# Tuning a minibinder against a thioredoxin family protein

The target is a thioredoxin family protein from Candidatus Saccharibacteria, or possibly one domain of it. The site combines a helical stretch of charged and nonpolar residues with neighboring loops that carry aspartates.

Target sequence: MRVVMVYREKSEHRMAVETFLREYRYRTGREIETLDPDTREGVAFCRLYDIVEYPTIVAVTDDGVLYQRWRGAQLPTINEVQSAALA

Starting binder, 65 residues: MTERERFEEFARNGPASVPAFADIEEFLDFHKEVLKSGFLKTLPPEADKAMFRSLKIVFRILLRQ

Structure prediction before any mutation:
Amino acid sequence: MRVVMVYREKSEHRMAVETFLREYRYRTGREIETLDPDTREGVAFCRLYDIVEYPTIVAVTDDGVLYQRWRGAQLPTINEVQSAALA
Amino acid sequence: MTERERFEEFARNGPASVPAFADIEEFLDFHKEVLKSGFLKTLPPEADKAMFRSLKIVFRILLRQ
Repeated sequence: MRVVMVYREKSEHRMAVETFLREYRYRTGREIETLDPDTREGVAFCRLYDIVEYPTIVAVTDDGVLYQRWRGAQLPTINEVQSAALA
Repeated sequence: MTERERFEEFARNGPASVPAFADIEEFLDFHKEVLKSGFLKTLPPEADKAMFRSLKIVFRILLRQ
């Protein structure tokens, strides 16, 4: 699974997201890919997966199929995301 | 032409499919429909990988335009 965190560094959610990313790395030894929704690549990714709210975490298969999504400021648990990443 | 026939035609033509799309927005809508339909799950593993690779190539070509 490929796990992607879509968020803006210049948003009110930055601290919560970056705390989550740091804790995920600490507890799992792995990193979550981040994506800026305002870059050309970010715009395309958000159009492809219908991401309209930030932050949003998606887990996608190696061939790009959406497996799981968590949208909004209430981030999921580390365990939930890790379970999706390992599925 | 049915949606499934469009997916199968893309799978056959791969990157040669670029002229079939007016712009990147049309391609992204197509790509989204491929993913939502479950079409990739119907393919053998090698064909699935080849089609996903073709989707990435076409994306990259159109993004530069």

All structures and outcomes here are computed predictions, plausible but untested by experiment.

The binder's helices 3 and 4 face target R40, A44, R47, L48 and Y49 on the helical stretch, and D50 and D62 through V65 in the loops. Each candidate makes one edit to the template, meaning the best binder so far.

## Candidate 1: L35E

Binder L35, in helix 3, rests against target L48, Y49, G64 and V65. The model says L35E greatly weakens the interface. No reliable bound arrangement emerges, probably because a charged group suits this largely nonpolar patch poorly.

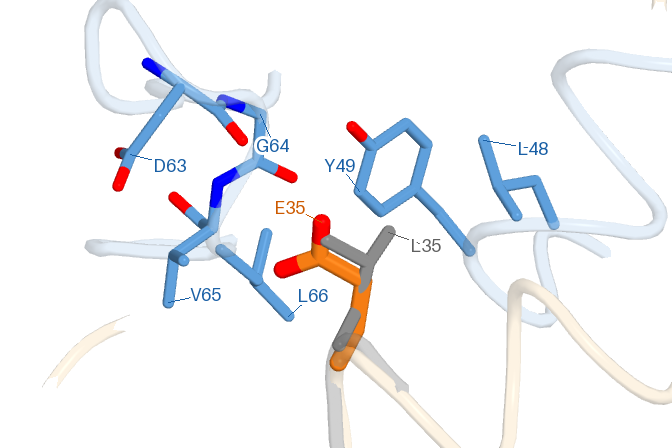
L35E overlaid on the template's pose, with the old side chain gray, the new one orange and target residues, including L48, Y49 and V65, blue. Each close-up shows one of several predicted models, with close polar atoms joined by dashes; the description keeps to bonds found in a majority of the models.

## Candidate 2: F59Y

F59Y adds a hydroxyl to a helix 4 ring that lies against target A44. Given this edit, the model expects much diminished binding and cannot place the binder with confidence. The hydroxyl may lack room or a hydrogen-bonding partner.

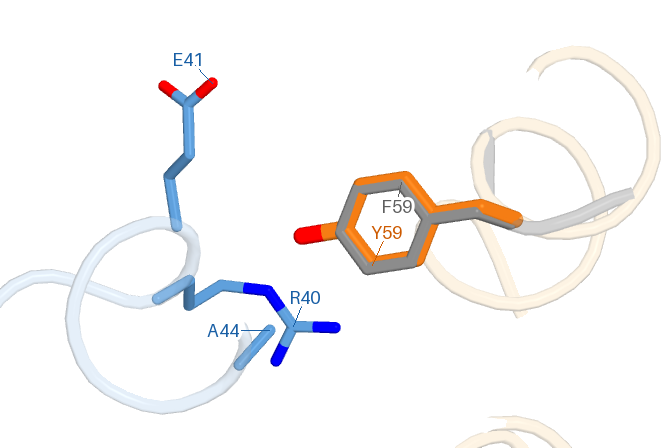
F59Y overlaid on the template's pose, near target R40, E41 and A44.

## Candidate 3: K41V

Binder K41 sits in a loop, with no consistent target contact. The K41V form is predicted to grip the target far less tightly. Its placement becomes uncertain, a result the contacts do not explain.

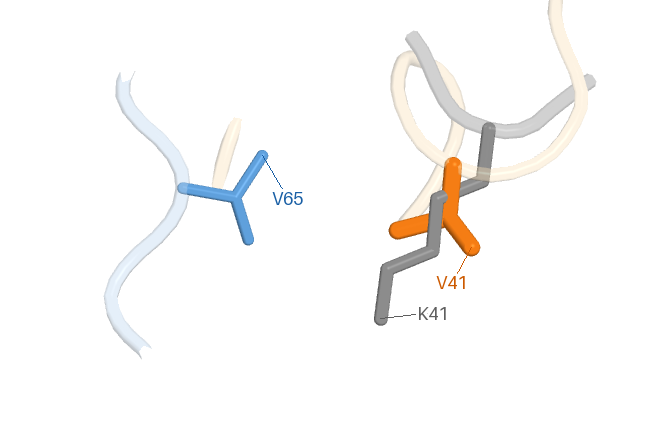
K41V overlaid on the template's pose, with target V65.

## Candidate 4: F52E

Binder F52, in helix 4, lies against the target loop at D62, D63 and G64. Under F52E, predicted affinity drops sharply. No dependable complex results, and repulsion between glutamate and the loop's aspartates may contribute.

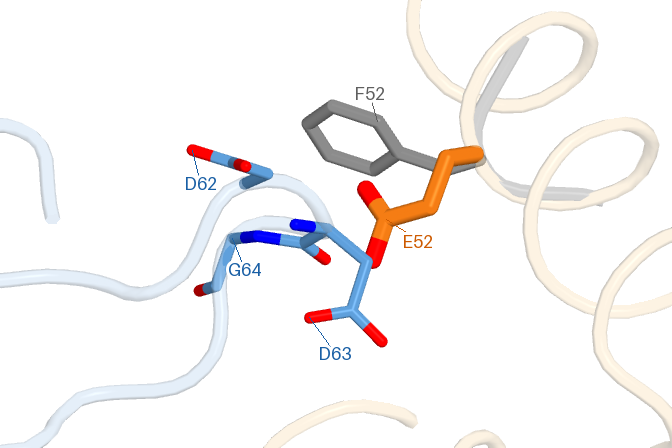
F52E overlaid on the template's pose, beside target D62, D63 and G64.

## Candidate 5: F52K

F52K puts a positive charge in place of the same ring on target D62, D63 and G64. The model says this severely weakens the interface. The docking is again unresolved. Since both charges fare badly, this spot may prefer a nonpolar side chain despite its acidic neighbors.

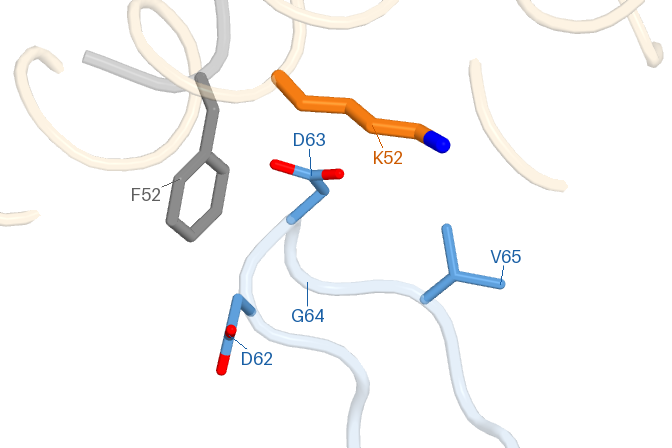
F52K beside target D62, D63, G64 and V65.

## Candidate 6: K32I

Binder K32, in helix 3, leans on target L48 and forms a salt bridge with target D50. Given K32I, expected binding is greatly diminished. The model settles on no clear complex, plausibly because isoleucine cannot replace the charge pair.

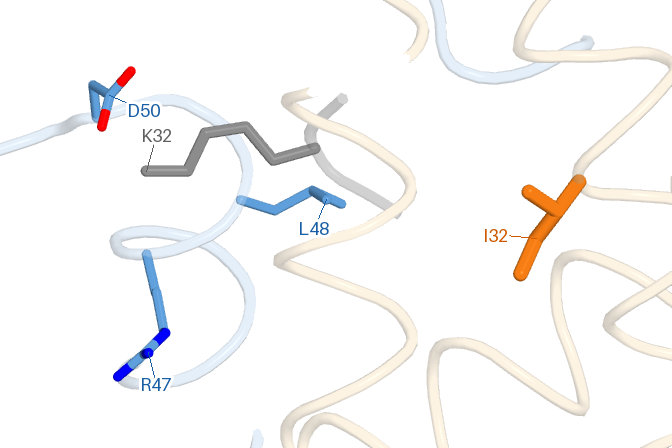
K32I overlaid on the template's pose, near target R47, L48 and D50.

## Candidate 7: L35Q

L35Q substitutes a neutral amide for the leucine touching target L48, Y49, G64 and V65. This form is modelled as gripping far less tightly. It has no trustworthy placement, which suggests that glutamate's charge was not the only problem here.

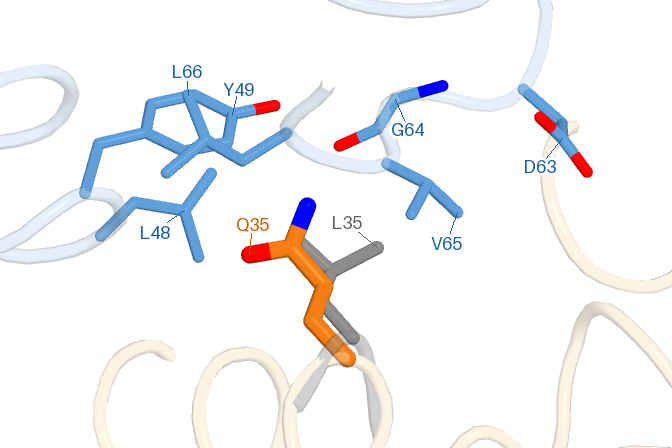
L35Q overlaid on the template's pose, near target L48, Y49, G64 and V65.

## Candidate 8: L35N

L35N brings a shorter amide to the leucine's place against target L48, Y49, G64 and V65. Under this edit, computed affinity falls steeply. The bound geometry is uncertain, probably because asparagine supplies neither leucine's nonpolar surface nor its exact fit.

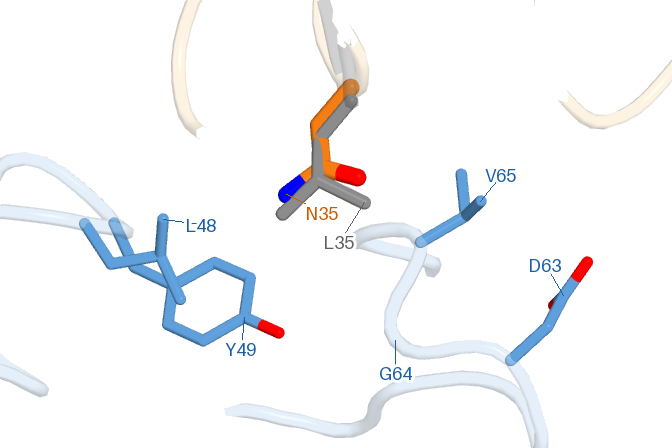
L35N overlaid on the template's pose, near target L48, Y49, G64 and V65.

## Candidate 9: K32H

K32H replaces the lysine that touches target L48 and pairs with target D50. The model says the interface becomes much weaker, and it finds no convincing docking. Histidine is shorter and mostly neutral, so like isoleucine it probably cannot sustain the salt bridge.

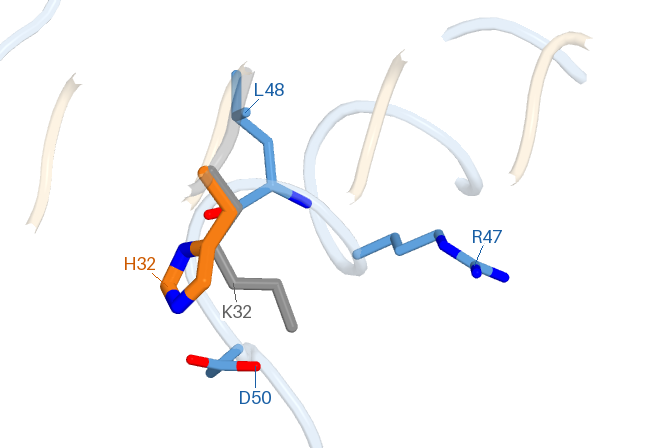
K32H overlaid on the template's pose, near target R47, L48 and D50.

## Candidate 10: K41I

K41I changes the binder's loop lysine, which has no lasting contact with the target. Given this edit, the model expects far poorer binding. With no reliable complex, the contacts offer no explanation. Isoleucine and valine are both nonpolar and branch near the backbone, which might disturb this loop.

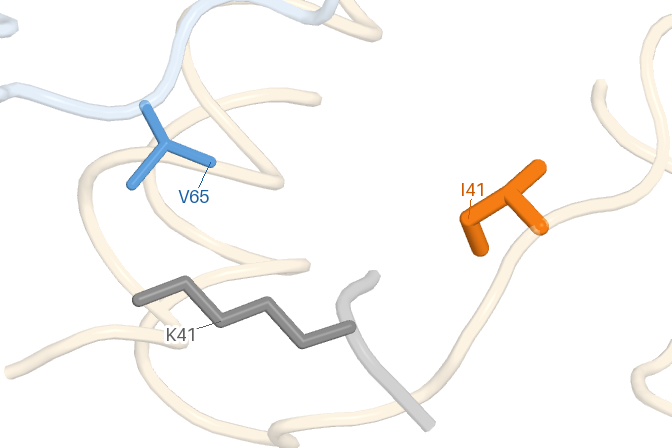
K41I overlaid on the template's pose, with target V65.

## Candidate 11: L40F

Binder L40, also in a loop, only grazes target D63. The L40F form is predicted to hold the target much more loosely. Its position is unresolved. So faint a contact explains little, though the larger ring might crowd the binder's own fold.

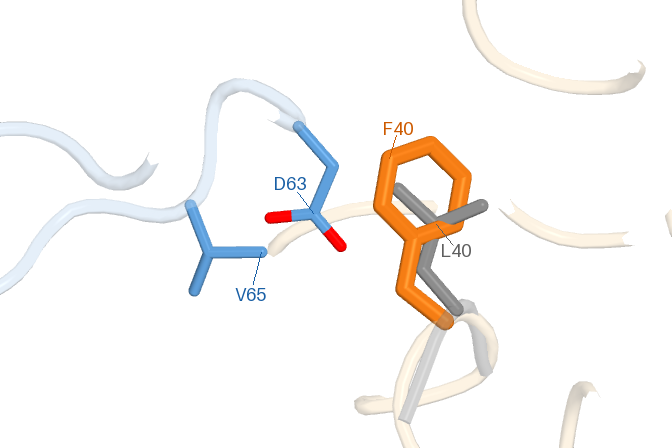
L40F overlaid on the template's pose, near target D63 and V65.

## Candidate 12: L63F

Binder L63, late in helix 4, nestles against target R40 and makes a backbone hydrogen bond to it. Under L63F, modelled affinity goes far down. No firm arrangement appears, perhaps because the bulkier ring displaces the helix end and its hydrogen bond.

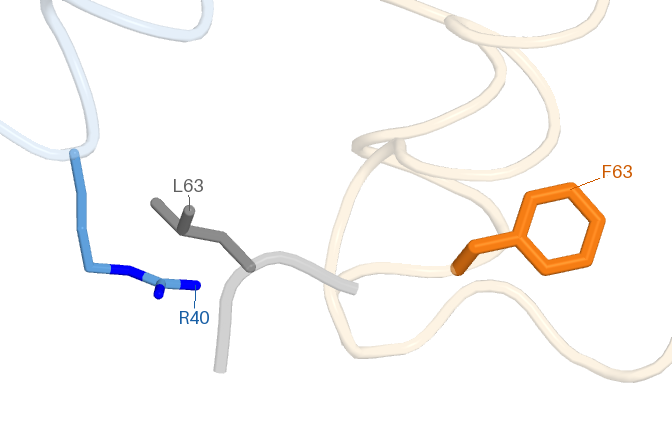
L63F overlaid on the template's pose, beside target R40.

## Candidate 13: F52V

F52V puts a small nonpolar residue where the ring meets target D62, D63 and G64. The model says this greatly strengthens the interface, and the candidate becomes the template.

Binder V52 touches only target D63, and binder D48 stops pressing against that like-charged aspartate. Valine probably fits the loop more comfortably than phenylalanine, without the cost of burying a charge. A residue can touch less of the target and still serve better.

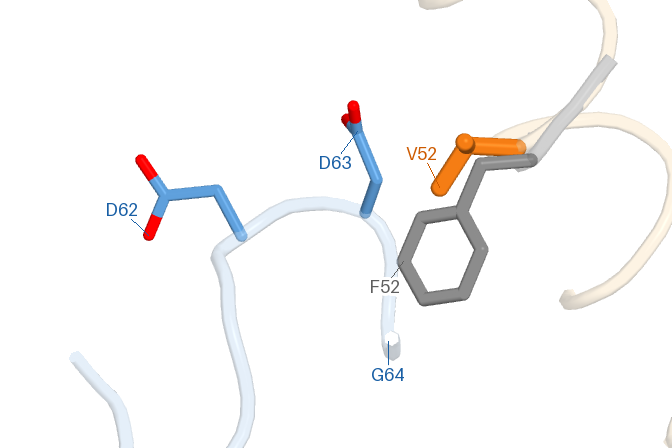
F52V beside target D62, D63 and G64.

## Candidate 14: I24L

Binder I24, in helix 3, makes no regular contact with the target. Given I24L, the model expects improved binding, so the edit joins F52V in the template. L24 just brushes target R40 and A44. Moving the branch away from the backbone may help it reach them, or may simply suit the helix better.

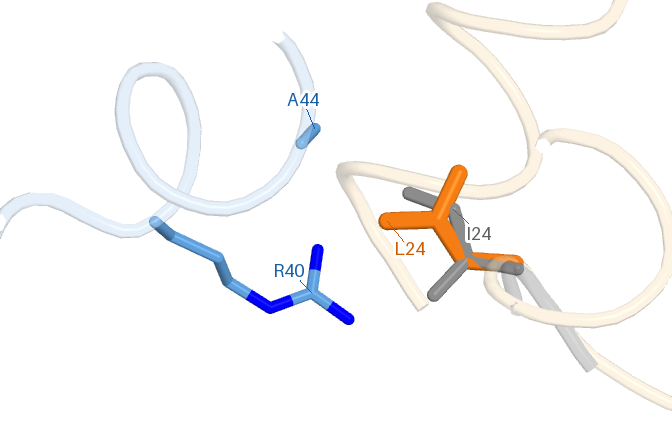
I24L near target R40 and A44.

## Candidate 15: D29W

Binder D29, in helix 3, forms a salt bridge with target R47. The D29W form is expected to grip far less tightly. It cannot be placed reliably, suggesting that a large ring is no substitute for the charge pair.

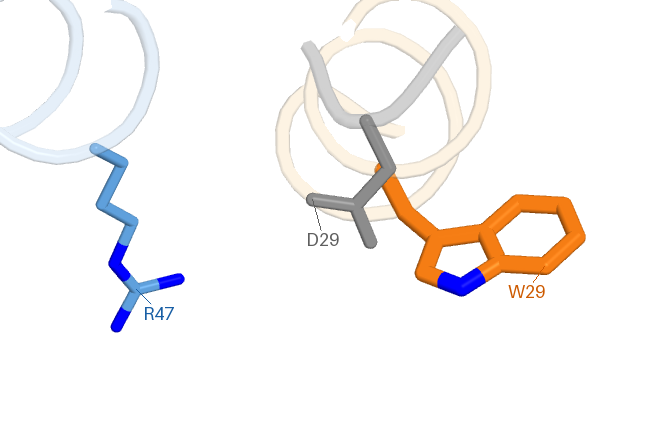
D29W beside target R47.

## Candidate 16: D29Y

D29Y exchanges the aspartate paired with target R47 for a ring bearing a hydroxyl. Under this edit, predicted affinity plunges, and no clear complex emerges. Tyrosine can form hydrogen bonds, but like tryptophan it lacks the negative charge that seems to matter here.

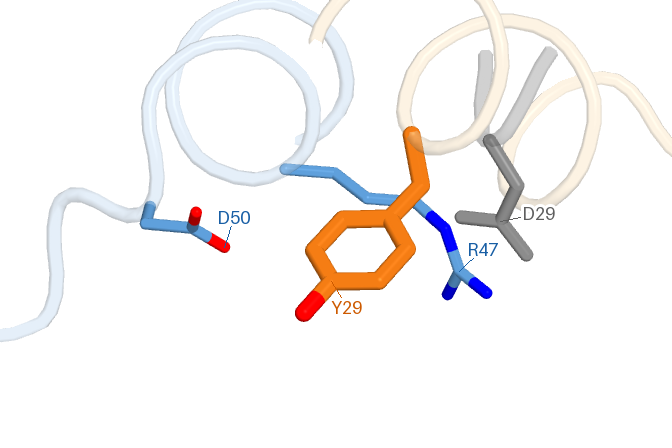
D29Y overlaid on the template's pose, near target R47 and D50.

## Candidate 17: L63E

L63E puts an acid in place of the leucine that rests on target R40 and shares a backbone hydrogen bond with it. The model says this greatly weakens the interface. The docking is uncertain despite the chance of a salt bridge. Together with L63F, this suggests a need for a nonpolar side chain of moderate size.

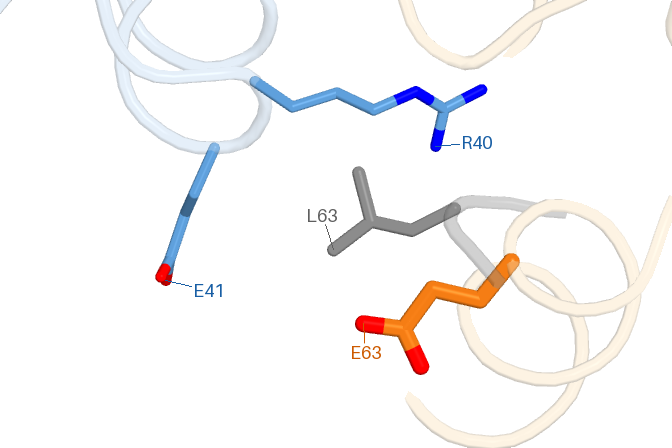
L63E overlaid on the template's pose, near target R40 and E41.

## Candidate 18: L28V

Binder L28, in helix 3, sits against target A44 and R47. Given L28V, expected binding improves, and the edit is carried into the template.

V28 keeps both contacts and adds target L48. Binder L24 now settles on target A44, while binder F59 and L63 reach target E41. In exchange, binder L35 loses target Y49 and V65, and binder K32 no longer presses on target D50, though their salt bridge remains. The smaller side chain may let the binder shift toward the target's helical stretch.

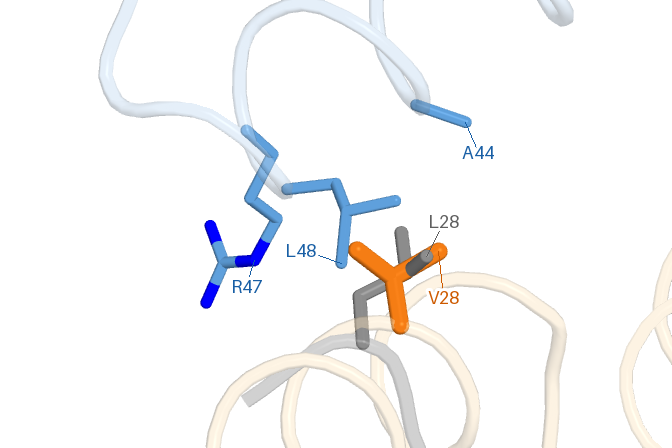
L28V beside target A44, R47 and L48.

## Candidate 19: L35I

Binder L35 now contacts target L48 and G64, and L35I swaps it for its isomer. This form is predicted to grip much less tightly. I35 touches target V65 instead of those residues. Taken with the polar replacements, this suggests that leucine's shape matters as well as its nonpolar character.

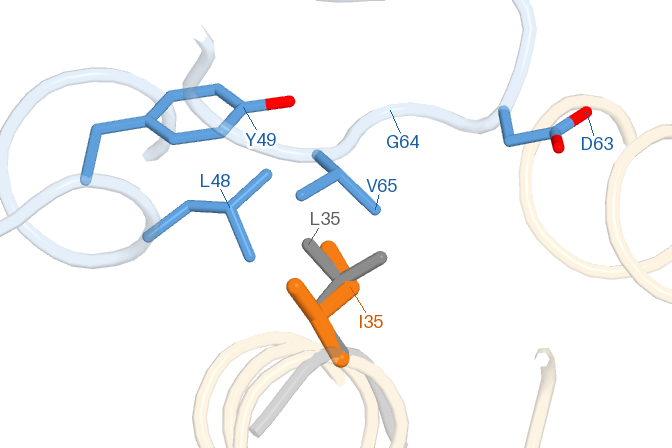
L35I near target L48, Y49, G64 and V65.

## What this target wants from a binder

The best design is candidate 18, which carries F52V, I24L and L28V. Its interface is confidently modelled, and it is predicted to bind far better than the start.

Final sequence: MTERERFEEFARNGPASVPAFADLEEFVDFHKEVLKSGFLKTLPPEADKAMVRSLKIVFRILLRQ

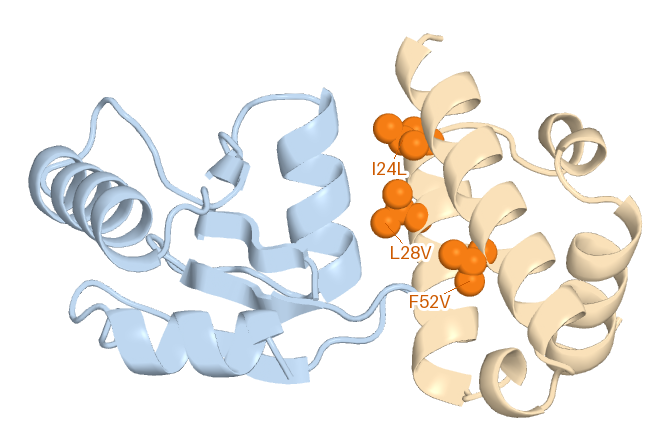
The final complex, with the target pale blue, the binder pale orange and side chains that differ from the start as orange spheres.

The predictions favor a nonpolar center, with binder L24, V28 and F59 around target A44, and binder V28 and L35, joined by H31, against target L48. Charge pairs flank it: binder E25 and D29 meet target R47, and binder K32 meets target D50. In helix 4, they favor a small nonpolar residue at binder position 52 against target D63, and leucine at binder position 63 against target R40 and E41.

On the binder, they argue against giving up the charges at 29 or 32, replacing leucine at 35, adding a hydroxyl at 59, or putting phenylalanine at 40 or 63. They also disfavor valine or isoleucine at loop position 41. Finally, a nearby opposite charge is too little reason to add a charged residue, since at both 52 and 63 the predictions prefer a nonpolar side chain that fits.